Interviewer: The site features a phenylalanine in a loop just past a helix. The target is a DUF2922 family protein from Andreesenia angusta, possibly one domain of it: MELLRTDLQLEVVLANGEEDKFLIRDVNPEMSDLYVTEMAGIIAETFEIKGQNITRVKDVSIIKTNRVQHELPA

The starting binder is a nanobody, numbered sequentially along its chain: EVQLQASGGGLVQPGGSLRLSCAASGISVSELVVSWYRQAPGKQREVVATIIDASATIYQDSVEGRFTISRDMAKNTVYLQMNSLKPEDTAVYFCNAIRRSNRRPDYWGQGTQVTVSS

Co-folded model of the target and the binder:
Amino acid sequence: MELLRTDLQLEVVLANGEEDKFLIRDVNPEMSDLYVTEMAGIIAETFEIKGQNITRVKDVSIIKTNRVQHELPA
Amino acid sequence: EVQLQASGGGLVQPGGSLRLSCAASGISVSELVVSWYRQAPGKQREVVATIIDASATIYQDSVEGRFTISRDMAKNTVYLQMNSLKPEDTAVYFCNAIRRSNRRPDYWGQGTQVTVSS
Repeated sequence: MELLRTDLQLEVVLANGEEDKFLIRDVNPEMSDLYVTEMAGIIAETFEIKGQNITRVKDVSIIKTNRVQHELPA
Repeated sequence: EVQLQASGGGLVQPGGSLRLSCAASGISVSELVVSWYRQAPGKQREVVATIIDASATIYQDSVEGRFTISRDMAKNTVYLQMNSLKPEDTAVYFCNAIRRSNRRPDYWGQGTQVTVSS
């Protein structure tokens, strides 16, 4: 199994009450839970979506993309 | 002291490309969260791309697939590669940075004009 990429998906609530989700792409695959929490906090304080501030991080998901080679029968 | 110097703007035809540079001094870019913002006339400034840590990136939907934020440790510089440019990308572009360990105060570079026009 070859790990190709790790992304974080944040599900957020915006200032207008709408929900949205987006990816933080290509994060360190060996990051700690504390690091994930800190990244989510930084983005919630700094990033805006469609002119709206983020008021709450509802969920954080880790998405790992792997390649698994299948060996053909001899 | 942390300083940011943004450059690379210009006039380009639709479908063209530009690369913006944000050179940092006084701190390694590895310790910063660097964002590119843009502001079109009469509109609010909006964040378009952010690089957190070595390679972690986030993009606004309107630029995803067309813009790439990256960094060069040797030059202590963050780049915004803008491809497939559209007239709606016309704006003054600003780089912004915060220290990852202490998220305030933030630092702003001066703006660089990007104009996409036929």

What meets that phenylalanine?

Designer: All structures and outcomes here are computed, with nothing measured in a lab. The target's Phe47 meets the binder's framework residues Val47 and Gln60, plus Thr50 and Ile58 of CDR2. CDR2 also runs along a target strand, while CDR3 reaches the helix.

Interviewer: Would S55H/R100V make a stronger or weaker candidate than the starting design?

Designer: Neither; it is predicted to be equivalent. In CDR2, His55 keeps serine's hydrogen bond to the backbone of the target's Asp26 and adds packing there. In CDR3, Val100 gives up arginine's contact with the target's Tyr35 and only grazes Ile42.

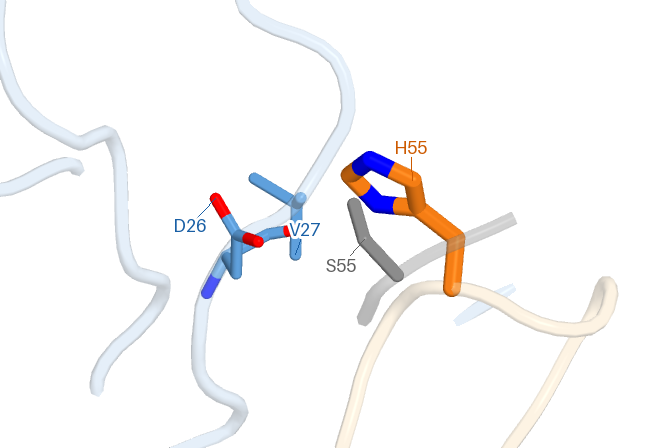
S55H beside Asp26 and Val27, with the old side chain gray, the new one orange and target residues blue. Only one of the repeated predictions is pictured each time, with dashes for its possible hydrogen bonds; the text goes by what most predictions agree on, which may be fewer bonds.

Interviewer: Does T57S/R103I make the association less stable?

Designer: Yes, it is predicted to be less stable, with no reliable pose. The binder's Thr57 pairs backbone to backbone with the target's Arg25, while Arg103 in CDR3 lies against Ile42 and forms a salt bridge with Glu45. Isoleucine cannot make that bridge, a plausible cost.

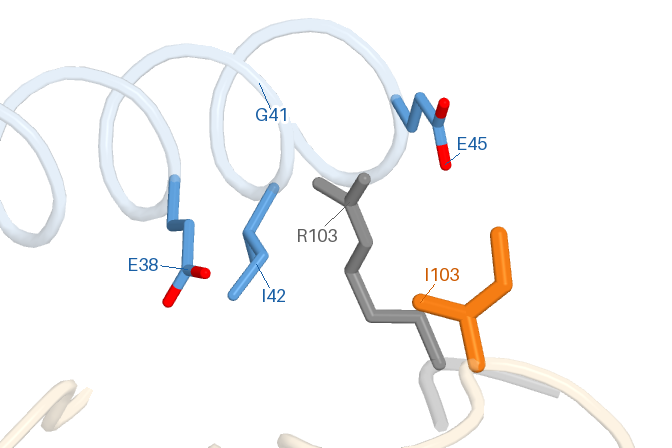
R103I near the target's Glu38, Gly41, Ile42 and Glu45.

Interviewer: With S55D/D106R, is the binder less sticky?

Designer: No, it is modelled as equally sticky. Asp55 loses the bond to the target's Asp26. CDR3 position 106, previously without steady contact, now bonds to the backbone of Glu45, and Arg103 also meets Gly41. Loss and gain may cancel.

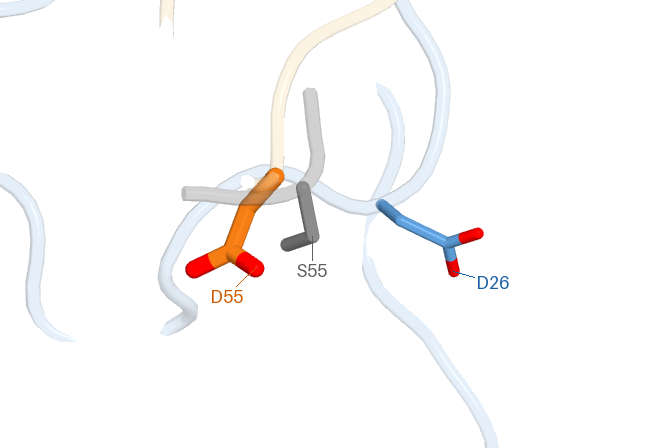
S55D beside the target's Asp26.

Interviewer: True or false: T50Y/I52T makes a weaker binder.

Designer: True, by prediction, and no dependable pose emerges. Thr50 rests on the target's Phe47, and Ile52, also in CDR2, on Met39 and Ile43. Tyrosine may be too bulky, while threonine offers less hydrophobic surface.

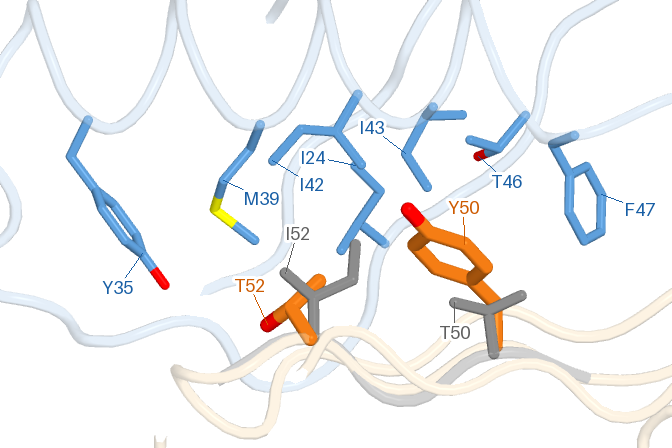
T50Y/I52T laid onto the earlier pose, near the target's Met39, Ile43 and Phe47.

Interviewer: Is I52T/A56S a stronger or weaker candidate?

Designer: Neither, the prediction suggests. Thr52 keeps the target's Met39 but loses Ile43, and Ser56 in CDR2, like alanine, only brushes the target. The pose shifts, and Gln60 loses its bond to the backbone of Glu48. Since Thr52 is tolerated here, Tyr50 is the likelier problem in the previous step.

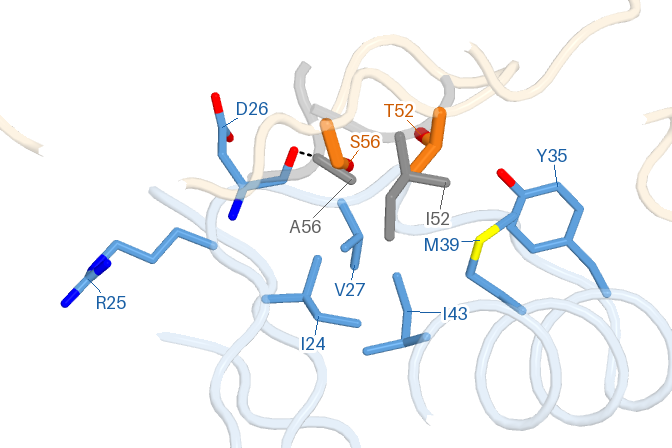
I52T/A56S near the target's Asp26, Val27, Met39 and Ile43.

Interviewer: Does A56Q/R100L destabilize the association?

Designer: Yes, predicted stability falls, and the pose is uncertain. Ala56 faces the target's Ile24, Val27 and Met39, a greasy setting that may not suit a long polar glutamine. Leu100 also changes a Tyr35 contact, though valine there is tolerated.

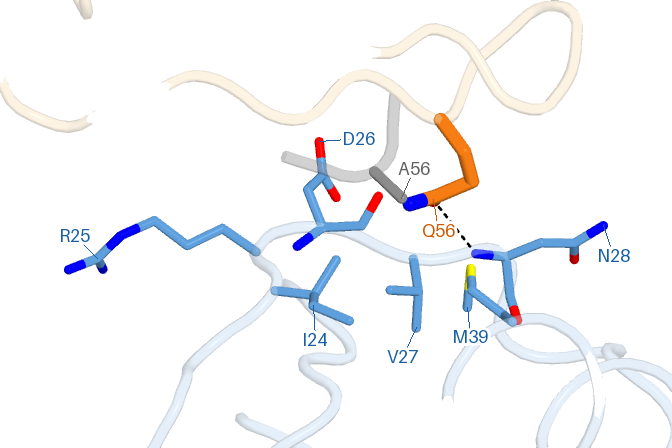
A56Q near the target's Ile24, Val27 and Met39.

Interviewer: Is the binder less sticky with A56R/I58K?

Designer: Yes, it is expected to be less sticky, and finds no convincing pose. The binder's Ile58 nestles among the target's Phe22, Ile24, Ile43 and Phe47. Both changes put charge against hydrophobic surface, probably at the cost of shedding water without a partner to compensate.

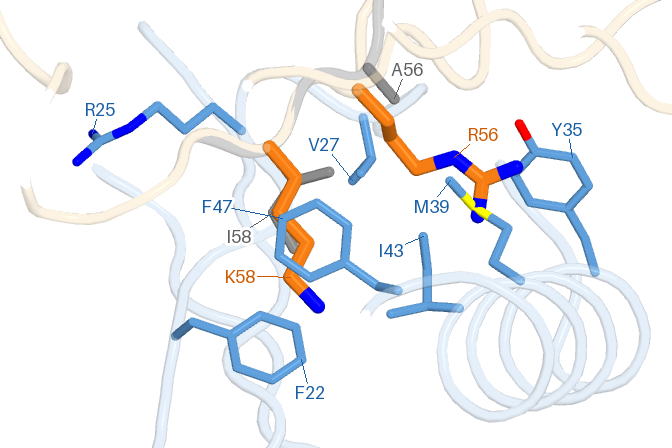
A56R/I58K laid onto the earlier pose, near the target's Phe22, Val27, Met39 and Phe47.

Interviewer: True or false: D53V/R103K weakens binding.

Designer: True, as modelled, with no settled pose. Valine cannot make the hydrogen bond from CDR2's Asp53 to the target's Tyr35. Lysine keeps the charge at 103 but may fit Ile42 and Glu45 less well. Either could be responsible.

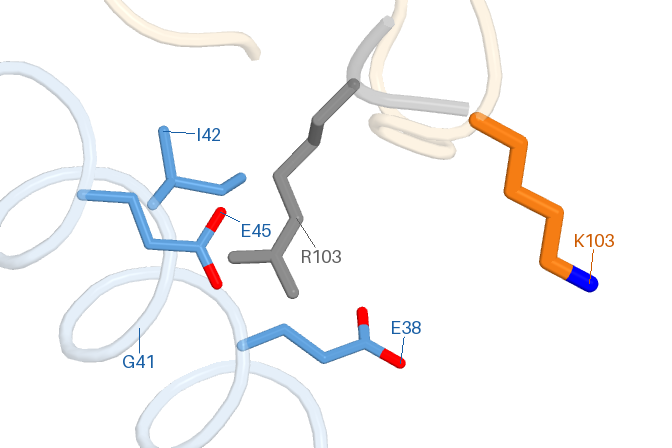
R103K laid onto the earlier pose, near the target's Ile42 and Glu45.

Interviewer: Would S55D/T57S be stronger or weaker?

Designer: It appears equivalent in the prediction. Asp55 again loses the bond to the target's Asp26, but Ser57 keeps the backbone pairing with Arg25. That points toward R103I as the trouble in the earlier T57S/R103I step.

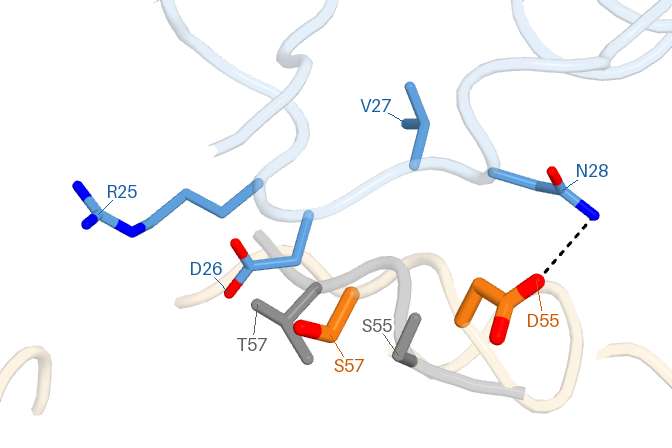
S55D/T57S beside the target's Arg25 and Asp26.

Interviewer: Does S55T/I58L make the association less stable?

Designer: No, computed stability is about the same. Thr55 preserves the bond to the target's Asp26 and adds packing. Leu58 loses Ile24 but holds Phe22, Ile43 and Phe47, so this pocket seems to accept another hydrophobic residue of the same size.

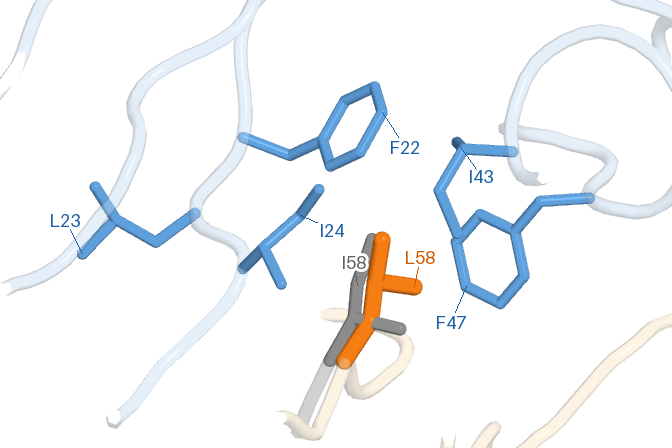
I58L among the target's Phe22, Ile24, Ile43 and Phe47.

Interviewer: Does S55D/A56Q leave the binder less sticky?

Designer: Yes, less sticky by prediction, with no trustworthy pose. Asp55 is tolerated in other pairings, whereas both variants with Gln56 fare worse. That strengthens the suspicion that glutamine suits the patch around the target's Val27 and Met39 poorly.

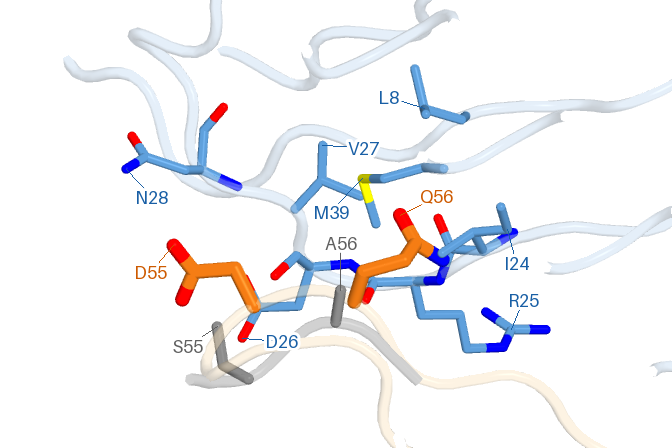
S55D/A56Q laid onto the earlier pose, near the target's Asp26, Val27 and Met39.

Interviewer: True or false: T57D/R100K gives a weaker binder.

Designer: True, the prediction says, and the pose is unresolved. Aspartate might disturb the backbone pairing with the target's Arg25, and lysine might lie differently against Tyr35. The contacts cannot separate these possibilities.

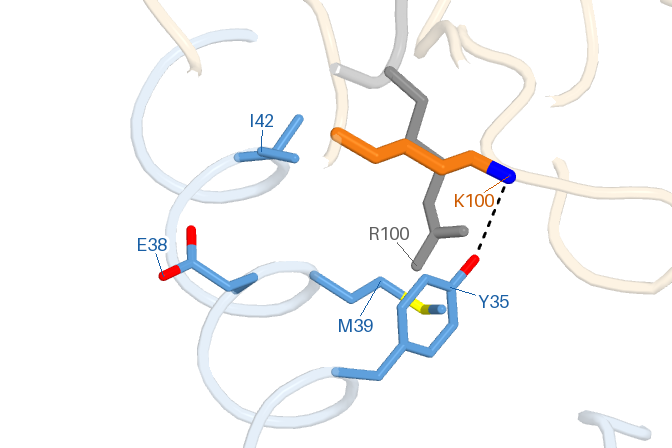
R100K near the target's Tyr35, Glu38, Met39 and Ile42.

Interviewer: Is I52V/S55I stronger or weaker?

Designer: Probably weaker, though the prediction leaves doubt and gives no firm pose. Valine has less reach toward the target's Met39 and Ile43, and isoleucine replaces a polar residue beside Asp26. Both positions tolerate other changes, so the cause is unclear.

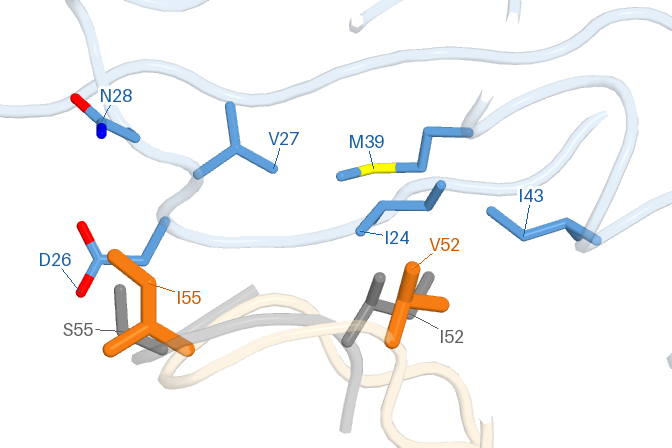
I52V/S55I near the target's Asp26, Met39 and Ile43.

Interviewer: Does T50I/A56I make the association less stable?

Designer: No, it is predicted to become more stable, and this is now the current lead. Ile50 keeps the target's Phe47 and adds Thr46. Where alanine made glancing contact, Ile56 presses against Ile24, Val27, Tyr35 and Met39. The binder's Ile52 also gains Ile42, and Arg100 forms a salt bridge with Glu38. Better hydrophobic filling is the likely reason, though the changes share the credit.

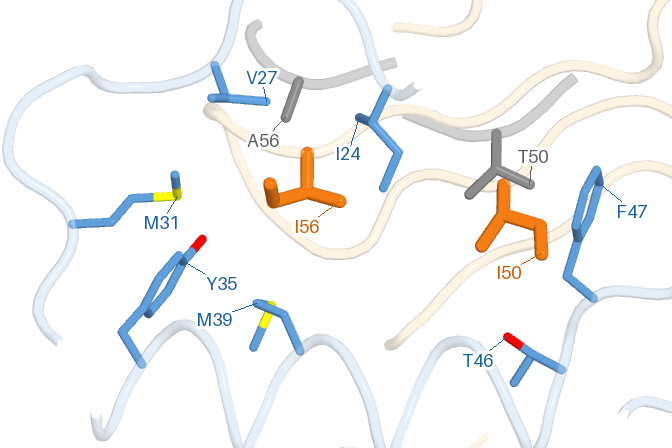
T50I/A56I near the target's Ile24, Val27, Tyr35, Met39, Thr46 and Phe47.

Interviewer: Added to that lead, does S55T/I58L make it less sticky?

Designer: No, equally sticky in the model. Ser55 now only skims the target, whereas Thr55 contacts Val27 and bonds to the backbone of Asn28. Leu58 keeps isoleucine's partners. Arg100 gains the target's Tyr35, but Ile56 loses it, Ile52 loses Ile42 and Gln60 loses Phe47. The lead stays as it is.

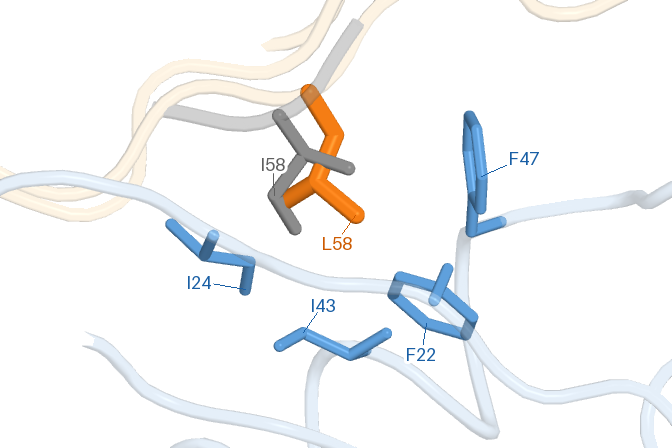
I58L surrounded by the target's Phe22, Ile24, Ile43 and Phe47.

Interviewer: True or false: I50T/S55T weakens the current lead.

Designer: True, predicted binding is weaker. Thr55 gains a hydrogen bond to the target's Tyr35, but Thr50 loses Thr46, and Arg100's bridge to Glu38 goes. With Thr55 tolerated elsewhere, I infer that Ile50 matters.

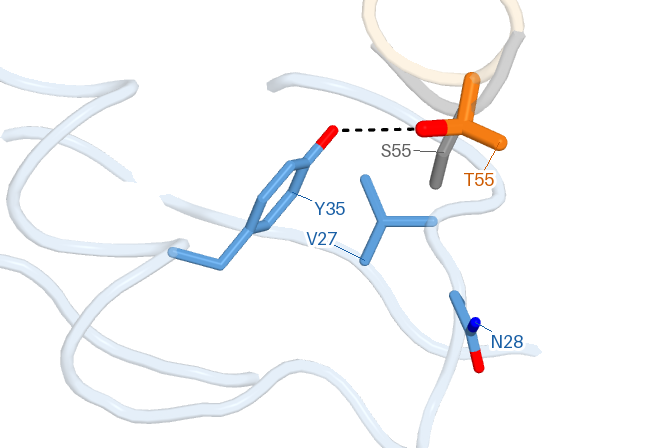
S55T near the target's Val27, Asn28 and Tyr35.

Interviewer: Would T57L/I58L be stronger or weaker?

Designer: Stronger, the prediction suggests, and it becomes the current lead. Leu57 only grazes the target's Ile24, as Thr57 does by this stage, and Leu58 keeps the same partners. Nearby, Ser55 settles against Val27 and Asn28, and Ile56 trades Tyr35 for Met31, while the Gln60–Phe47 contact and Arg100–Glu38 bridge disappear. CDR2 may sit better, but the contacts don't clearly explain the gain.

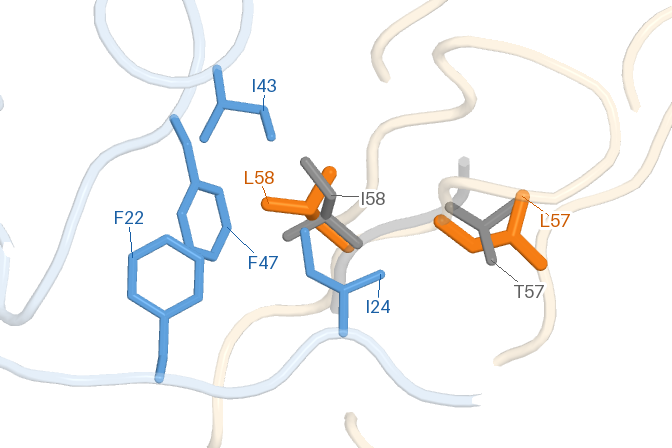
T57L/I58L near the target's Phe22, Ile24, Ile43 and Phe47.

Interviewer: Does L57I/L58V make the association less stable?

Designer: Yes, far less stable by prediction. Ile57 still just brushes the target's Ile24, but the shorter Val58 no longer reaches Phe22. Ile56 swaps Ile24 for Val27 and Arg100 loses Met39, although Gln60 regains Phe47. An underfilled pocket is a plausible cause, but Ile57 may contribute.

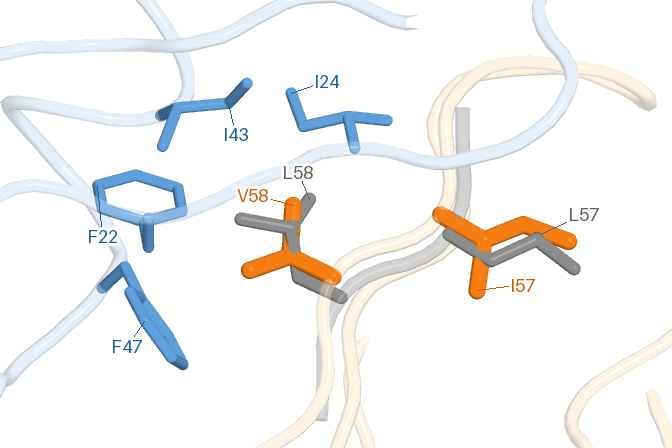
L57I/L58V near the target's Phe22, Ile24, Ile43 and Phe47.

Interviewer: Which design is best overall?

Designer: The one carrying T50I/A56I/T57L/I58L. It is predicted to bind far better than the start, with moderate confidence in the modelled interface: EVQLQASGGGLVQPGGSLRLSCAASGISVSELVVSWYRQAPGKQREVVAIIIDASILLYQDSVEGRFTISRDMAKNTVYLQMNSLKPEDTAVYFCNAIRRSNRRPDYWGQGTQVTVSS

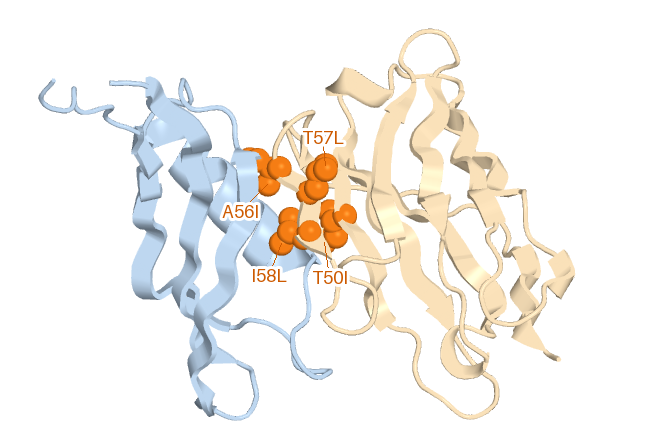
The whole final complex, with the target pale blue, the binder pale orange and side chains that differ from the start as orange spheres.

Interviewer: What does this target want from a binder?

Designer: The predictions favor a hydrophobic CDR2 filling the surface between the target's strand and helix. That means isoleucine at binder position 50 against Thr46 and Phe47, at 52 against Met39, Ile42 and Ile43, and at 56 against Ile24, Met31 and Met39. Position 58 takes leucine or isoleucine, long enough to reach Phe22, and the best design pairs Leu58 with Leu57.

Around that core, they favor keeping the binder's Asp53 for the target's Tyr35 and Arg103 for Glu45, along with the framework's Gln60 and Glu64 for Glu48 and Arg25. Position 55 accepts several polar residues. They disfavor tyrosine at 50, long polar or charged residues at 56, aspartate at 57, and lysine or valine at 58, though each of those is seen only alongside another change.